# Helix-packing determinants on an HPr-family phosphocarrier protein

The surface considered here lay across two helices of the target and the loops beside them. One helix presented R30, G33 and Q37. The other presented the nonpolar residues I60, L61 and L64 together with T65 and the acidic D62, with S59 just ahead of it. E52 lay on a neighbouring loop. The patch was therefore greasy at its centre and polar at its margins. The target was an HPr family phosphocarrier protein from *Pseudodesulfovibrio* sp.

Target sequence: MTENTQTTDSEQDFSSVRIIIRGEHGLHARPAGKLAQKAQSFSSDIYLLAGENRADAKSILDVLTLAAGPGEIVEIQAKGDDADQALDALKRLFESNLEE

The binder was an 85-residue helical minibinder. Its helix 2 (F24, I27, H28, R31) covered L61, L64 and T65 of the target, while its helix 4 (L69, L72, L73, E76, R80) ran along G33, Q37 and the S59–D62 stretch. Helix 3 touched the target's R30 through L62.

Starting design: SAADAADDLVEPGNLNPGQLERQFRRIHRRRMKKLRKRFGRKLSRGAIRRLAARQARQVKELQRQDPELWKLLVLEIRARDAAAQ

In silico complex, binder last:
């Protein structure tokens, strides 16, 4: 039994990471715009979830209307060839821009 | 006039302060209507109005702080308006 079966159909292949918004200003206009712009550079489908709200991470307007504030938990979900790179980049951007 | 490469950033009748706030109010109302339908949550009209006004002010600051992001946002708003026709 040395063969690995790779024909398994998964219902979804989203990778995800959770972060806590730590910046004093939360996900306000400039950080939200930078995050969406960065997300647009990846081919993966990317979504942000805050509580029961869901936003297309590539949409500046969606991210802005997510209205995530300090102390809130945001889940970043990505599906695609570069999903892991997207999650890492967005996580770092969240952590750096929210300190401003 | 602000003549940009994009077809909507330089157009007359682009977003003025009142239009921007109205767009945010409309979007928040639609988003909250969906959430209320799915999860039973309620959000007052006053809370939506205050959130929209705050976001309009933040977006106005973006015009000076990061004109490139401002252009992308205006393009997105116009694309949403065109898709709604």
């Amino acid at each position: 039994m040395t063969e690995n079966t790779q024909t398994t159909d998964s219902e979804q292949d989203f990778s995800s990471v959770r972060i806590i918004i730590r910046g004093e200003h939360g996900l306000h206009a400039r950080p939200a715009g930078k995050l969406a712009q960065k997300a647009q550079s990846f081919s993966s489908d990317i979504y942000l979830l805050a509580g029961e709200n869901r936003a297309d991470a590539k949409s500046i307007l969606d991210v802005l209307t997510l209205a995530a504030g300090p102390g809130e938990i945001v889940e970043i979900q990505a599906k695609g060839d570069d999903a892991d790179q997207a999650l890492d980049a967005l996580k770092r951007l969240f952590e750096s821009n929210l300190e401003e | 006039s602000a003549a940009d490469a994009a077809d909507d950033l330089v157009e007359p009748g682009n977003l003025n302060p009142g239009q921007l706030e109205r767009q945010f109010r409309r979007i928040h109302r639609r988003r909250m209507k969906k959430l209320r339908k799915r999860f039973g949550r309620k959000l007052s009209r006053g809370a939506i109005r205050r959130l929209a006004a705050r976001q309009a002010r933040q977006v106005k600051e973006l015009q000076r702080q990061d004109p490139e992001l401002w252009k992308l946002l205006v393009l997105e708003i116009r694309a949403r308006d065109a898709a709604a026709q």

All structures and binding effects below were computed, not measured, and would need experiments to confirm them. Each variant was compared with the working design, which changed only when a variant was predicted to improve on it.

## Helix 2 and helix 3 beside T65

The first variant carried K34->R on helix 2. The substitution was predicted to leave binding about as it was, and the working design stayed unchanged. K34 had made no steady contact with the target, whereas R34 packed against the target's N53. Both side chains are positively charged, which may be why so little changed.

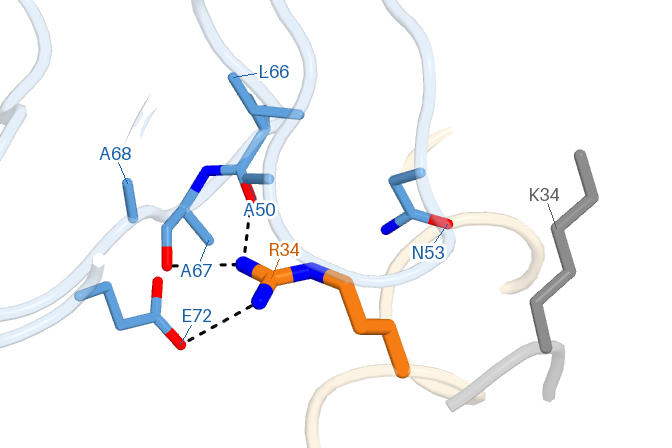
Close-up of K34->R, with the old side chain in gray, the new one in orange and target residues, including N53 and A67, in blue. The close-ups each come from a single predicted structure, whose polar contacts are dashed; the discussion ignores those that don't recur across predictions.

The next variant placed Q55->E on helix 3. Our model estimated that it did not appreciably change binding, so it was not kept. Q55 had only grazed L64 and T65 of the target, and E55 lost even that. The pose shifted: binder residues R30 and V59 gained packing on T65 and A29, while F24 and I27 gave up contacts with L61 and T65. These small exchanges perhaps offset one another.

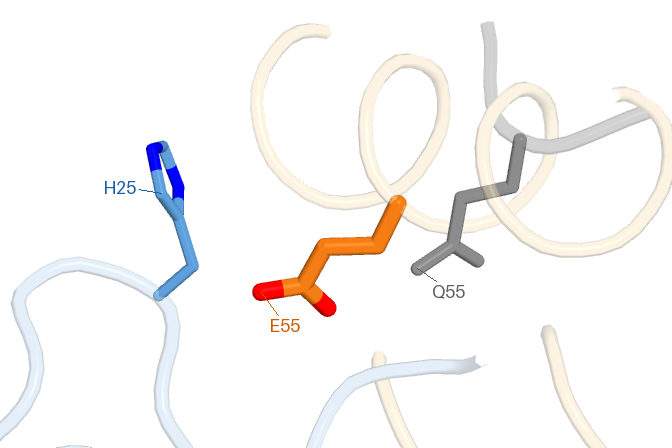
Close-up of Q55->E, with the target's H25 drawn.

## Helix 4 along S59–D62 and G33

L73->W and E76->I were then introduced together on helix 4. Scored against the working design, this variant was judged a far worse binder in the prediction, and it was dropped. L73 had packed on I60 and L61. E76 had hydrogen-bonded to S59 and to the backbone of I60 and L61. The model no longer placed either new residue with confidence. Isoleucine's side chain cannot form hydrogen bonds, a likely handicap at position 76, but the pair does not show which substitution did the damage.

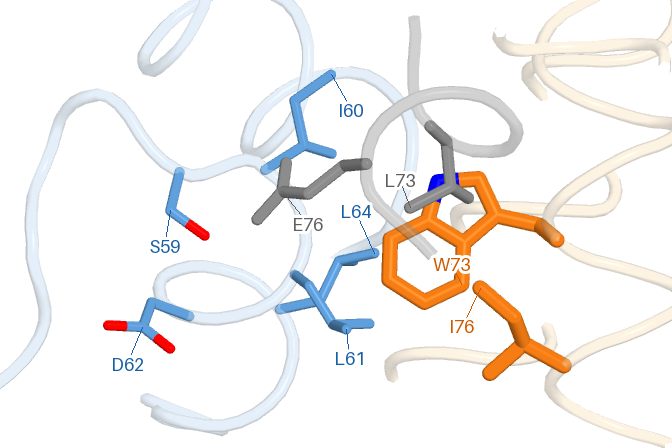
Close-up of E76->I and L73->W, with target residues S59, I60, L61, D62 and L64 drawn.

One turn earlier on the same helix, L69->F was tested alone. Adding it to the binder was expected to make binding weaker, and L69 was retained. The leucine had packed on the target's G33; the phenylalanine had no reliable modelled position. Its larger ring may have been too bulky for this part of the interface.

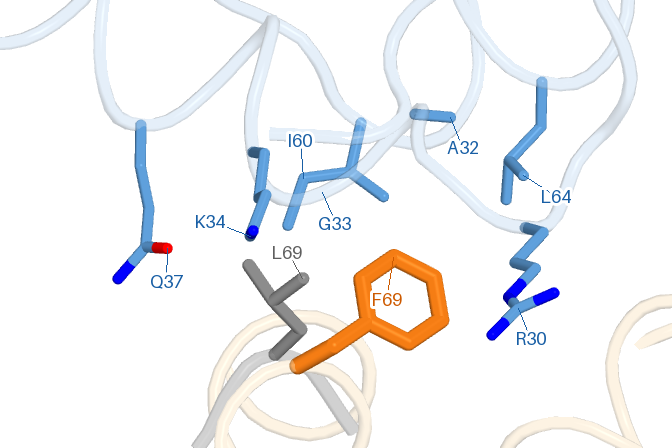
Close-up of L69->F, with target residues including R30, G33, Q37 and I60 drawn.

## Helix 3 beside A29 and A67

Q58->I exchanged a polar side chain for a nonpolar one. Its predicted effect was to leave binding much as it was, and the working design stood. Q58 had no steady contact, and I58 only brushed the target's A29. Elsewhere, the binder's R38 gained packing on E52. So slight a local contact would be expected to matter little.

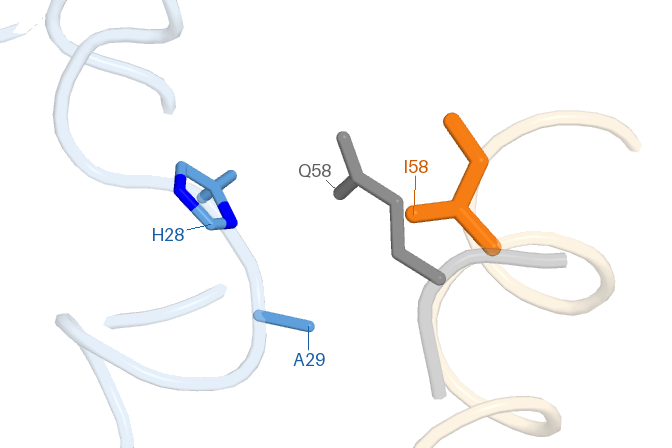
Close-up of Q58->I, with target residues H28 and A29 drawn.

R49->E and Q55->L were combined next. Our model estimated no real change in binding, and neither was carried forward. Residue 49 lacked steady target contact before and after, even with its charge reversed. L55 grazed L64 and T65 just as Q55 had. Q58 gained a hydrogen bond to the backbone of A29, without a visible benefit in the prediction.

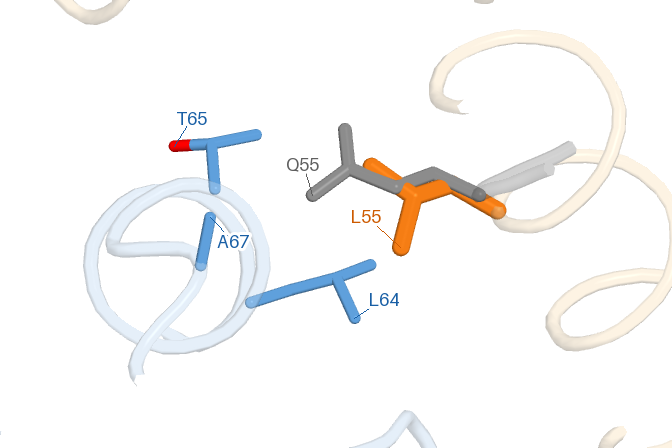
Close-up of Q55->L, with target residues L64, T65 and A67 drawn.

L51->Y brought an aromatic ring to the same helix. Measured against the working design in the model, its binding was judged equivalent, so L51 remained. The leucine had made no steady contact, while Y51 packed on the target's A67. Alanine is small and offers little surface, which may have limited the gain.

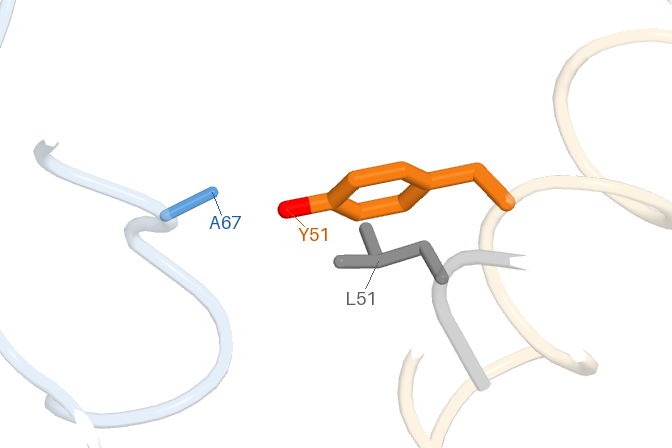
Close-up of L51->Y, with the target's A67 drawn.

## Across the polar rim and the helix 2 face

R41->K, in a loop, was paired with E76->K on helix 4. Adding the two was predicted to make binding weaker, and both were set aside. R41 had no steady target contact, whereas E76 held its hydrogen bonds to S59 and to the backbone of I60 and L61. Neither lysine was placed confidently. Reversing the charge at position 76, near the target's D62, was plausibly unfavourable, though the two substitutions were not separated.

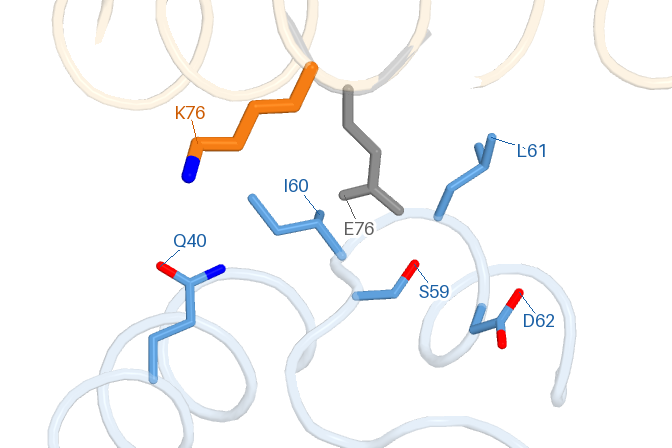
Close-up of E76->K, with target residues Q40, S59, I60, L61 and D62 drawn.

Position 51 was revisited with L51->F. The predicted effect was again to leave binding about the same, and the leucine stayed. Neither side chain made steady contact with the target, consistent with the small effect.

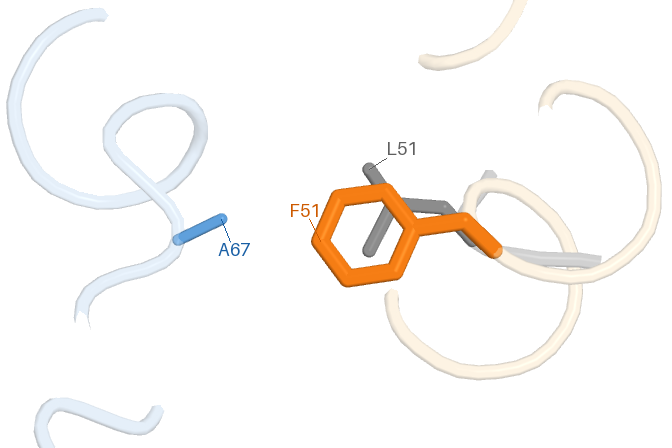
Close-up of L51->F, with the target's A67 drawn.

I27->M on helix 2 was joined by R80->L on helix 4. Our model estimated that together they left binding essentially unchanged, and neither was adopted. M27 kept the isoleucine's packing on L61 and T65, as one nonpolar side chain can often do for another. L80 kept the packing on L61 but lost R80's hydrogen bond to S59 and salt bridge with D62. Q58 meanwhile gained a hydrogen bond to the backbone of A29, which may have compensated in part.

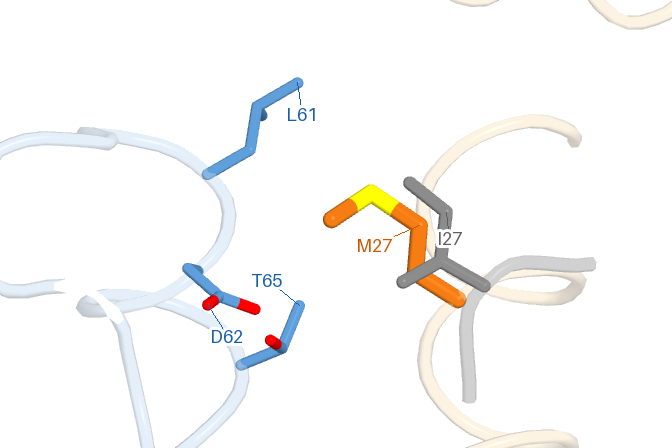
Close-up of I27->M, with target residues L61, D62 and T65 drawn.

F39->M and Q55->R followed as a pair. The variant's predicted binding was judged equivalent to that of the working design, which was kept. F39 had lightly touched E52, and M39 made no steady contact. R55 grazed L64 and A67 where Q55 had grazed L64 and T65. Such marginal contacts probably contributed little in either form.

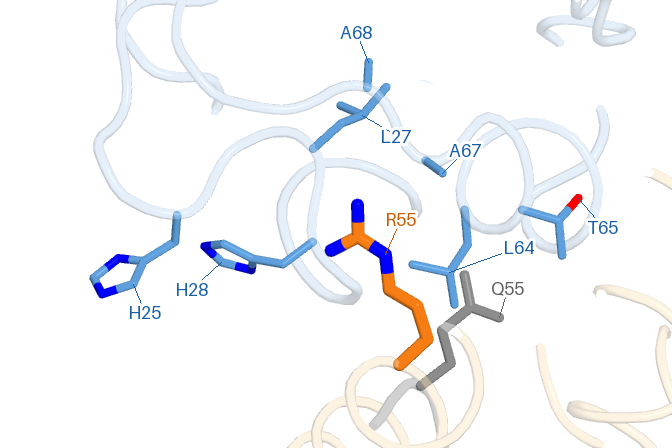
Close-up of Q55->R, with target residues including L64, T65 and A67 drawn.

## The first loop and the centre of helix 2

N14->Q lengthened a polar side chain in a loop of the binder. Adding it was expected to make binding far tighter, and Q14 was carried forward. Neither residue touched the target steadily. K34 and K37 gained packing on E52, with a salt bridge from K37, while L72 lost its packing on Q37 and R80 its hydrogen bond to S59. These distant changes do not clearly explain so large an effect.

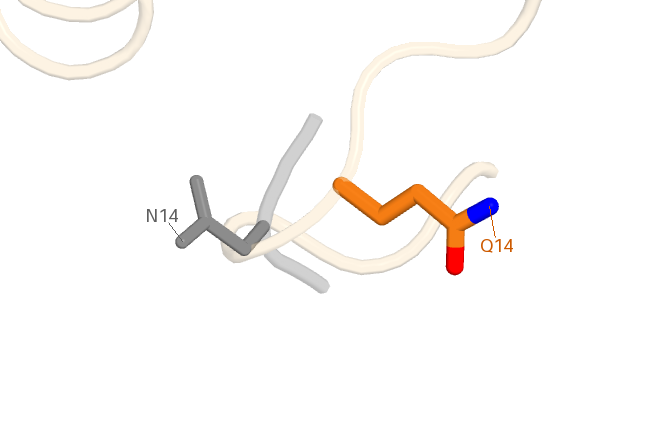
Close-up of N14->Q, with no target residue close enough to be drawn.

With Q14 in place, R31->I and K34->R were introduced together. Their predicted effect was to strengthen binding by a large margin, and both entered the working design. R31 had hydrogen-bonded to T65 and its backbone; I31 instead packed on L64 and T65. K34 had packed on E52, while R34 formed a salt bridge with D62 and packed on T65. The pose shifted, costing F24 its contacts with L61, L64 and T65, but bringing the binder's R30 onto L61, L35 onto T65 and R38 into a hydrogen bond with the backbone of R54. A nonpolar side chain facing L64 probably suited the site, but the share of each substitution remains unknown. K34->R alone had been neutral in the starting design, a different background.

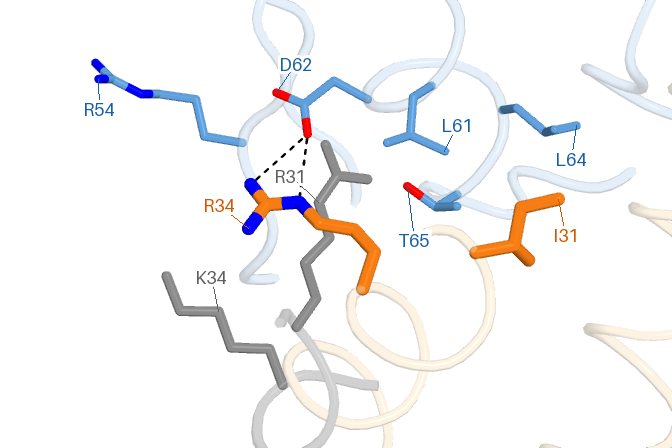
Close-up of R31->I and K34->R, with target residues R54, L61, D62, L64 and T65 drawn.

## Helices 3 and 4 around I60 and R30

L73->P was tried on helix 4. Our model estimated that it diminished binding, and L73 was kept. P73 still packed on I60, so direct contact does not account for the loss. I31 exchanged L64 for L61, L62 gained A29, R38 lost L66, and E76 lost its hydrogen bond to the backbone of I60. Proline fits poorly within a helix, which may have disturbed these neighbours.

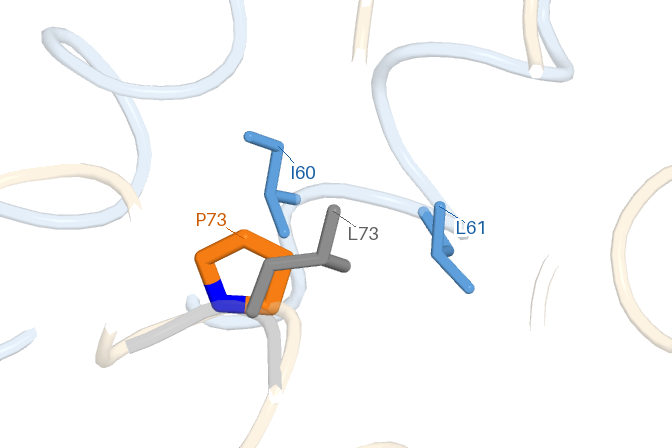
Close-up of L73->P, with target residues I60 and L61 drawn.

L62->E on helix 3 was combined with R80->F on helix 4. The variant's predicted binding was judged worse, and the pair was rejected. L62 had packed on the target's R30. E62 gained hydrogen bonds to H28 and to the backbone of R30, and packed on H28 and A29. F80, however, lost R80's packing on L61, Q58 lost its hydrogen bond to the backbone of A29, and L69 moved from G33 to A29 and I60. The new polar contacts evidently did not compensate in the model, but the cause cannot be assigned to either substitution.

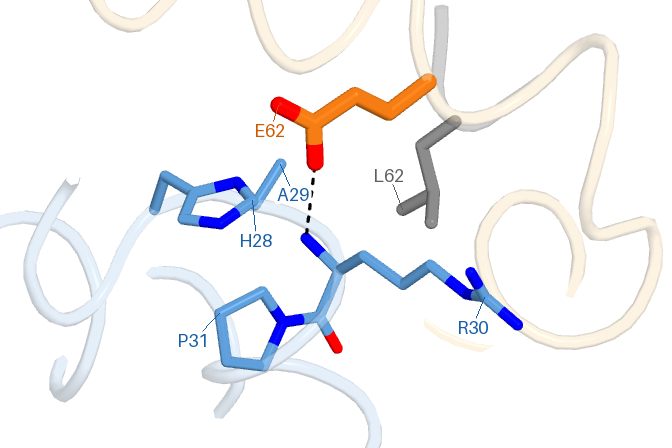
Close-up of L62->E, with target residues H28, A29, R30 and P31 drawn.

Q55->M was paired with R80->A. Adding both was expected to make binding no different, and the working design was retained. Q55 had by then gained a hydrogen bond to the backbone of L64. M55 gave this up for packing on L64, T65 and A67, a trade of polar for nonpolar contact that may have balanced out. A80 lost the packing on L61, while L73 gained it.

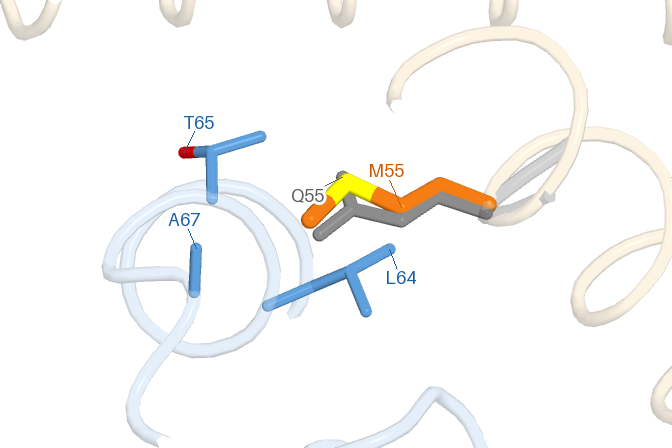
Close-up of Q55->M, with target residues L64, T65 and A67 drawn.

L72->I and E76->S both altered helix 4. Their predicted effect was to weaken binding, and neither was kept. I72 preserved the packing on Q37. S76 only brushed S59, losing E76's hydrogen bonds to S59 and to the backbone of I60 and L61. The shorter side chain probably reached less of the target, and a new salt bridge between R80 and D56 did not restore the predicted affinity.

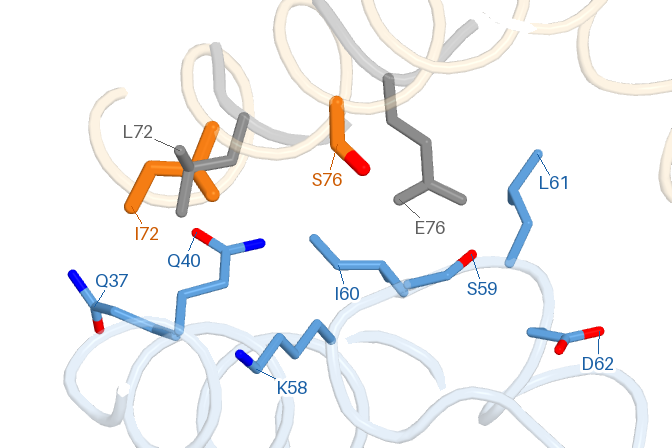
Close-up of E76->S and L72->I, with target residues including Q37, S59, I60 and L61 drawn.

R34->N on helix 2 was combined with L62->R on helix 3. Our model estimated that the pair greatly diminished binding, and it was discarded. N34 packed on L61 and T65 and hydrogen-bonded to T65, but lost R34's salt bridge with D62. R62 packed on A29 and R30, placing like charges close together. The binder's D66 also lost its salt bridge with the target's R30. Unfavourable charge changes at both positions may have contributed, though their effects were not separated.

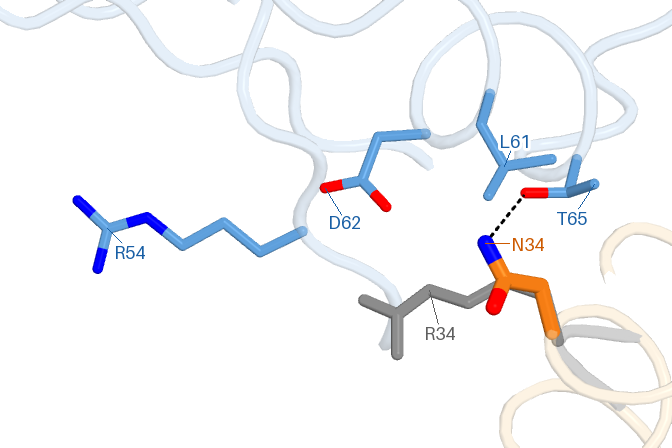
Close-up of R34->N, with target residues R54, L61, D62 and T65 drawn.

## The assembled interface

The best design overall was therefore the one carrying N14->Q, R31->I and K34->R, predicted to bind far better than the starting design.

Final design: SAADAADDLVEPGQLNPGQLERQFRRIHRRIMKRLRKRFGRKLSRGAIRRLAARQARQVKELQRQDPELWKLLVLEIRARDAAAQ

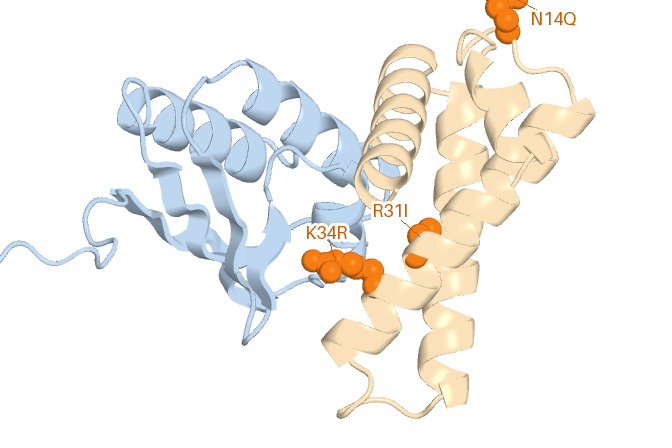
The whole complex, with the target in pale blue, the binder in pale orange and the side chains that differ from the start as orange spheres.

## What this surface asks of a binder

The predictions favored a nonpolar core with well-placed charges around it. On helix 2, I31 against L64 and T65 and R34 paired with D62 belonged to the best design, although their separate contributions were never resolved. R38 added hydrogen bonds and a salt bridge with D62.

On helix 4, L69, L72 and L73 supplied nonpolar packing around G33, Q37 and I60. Phenylalanine at 69 and proline at 73 were each predicted to weaken binding, so bulk at the first and proline at the second are best avoided. E76 deserves particular care: isoleucine, lysine and serine all accompanied weaker predicted binding, though always beside another substitution. A side chain that can hydrogen-bond to S59 and the nearby backbone appears to be needed there.

On helix 3, the predictions favored keeping L62 near the target's R30, since both charged replacements appeared in weaker variants, again in pairs. Positions 51 and 55 tolerated every replacement tried, and so offered freedom rather than an obvious route to improvement. R80 could become leucine or alanine without predicted loss in the combinations tested. Finally, Q14 is a reminder that a residue away from the interface can matter greatly in a prediction for reasons its contacts do not reveal.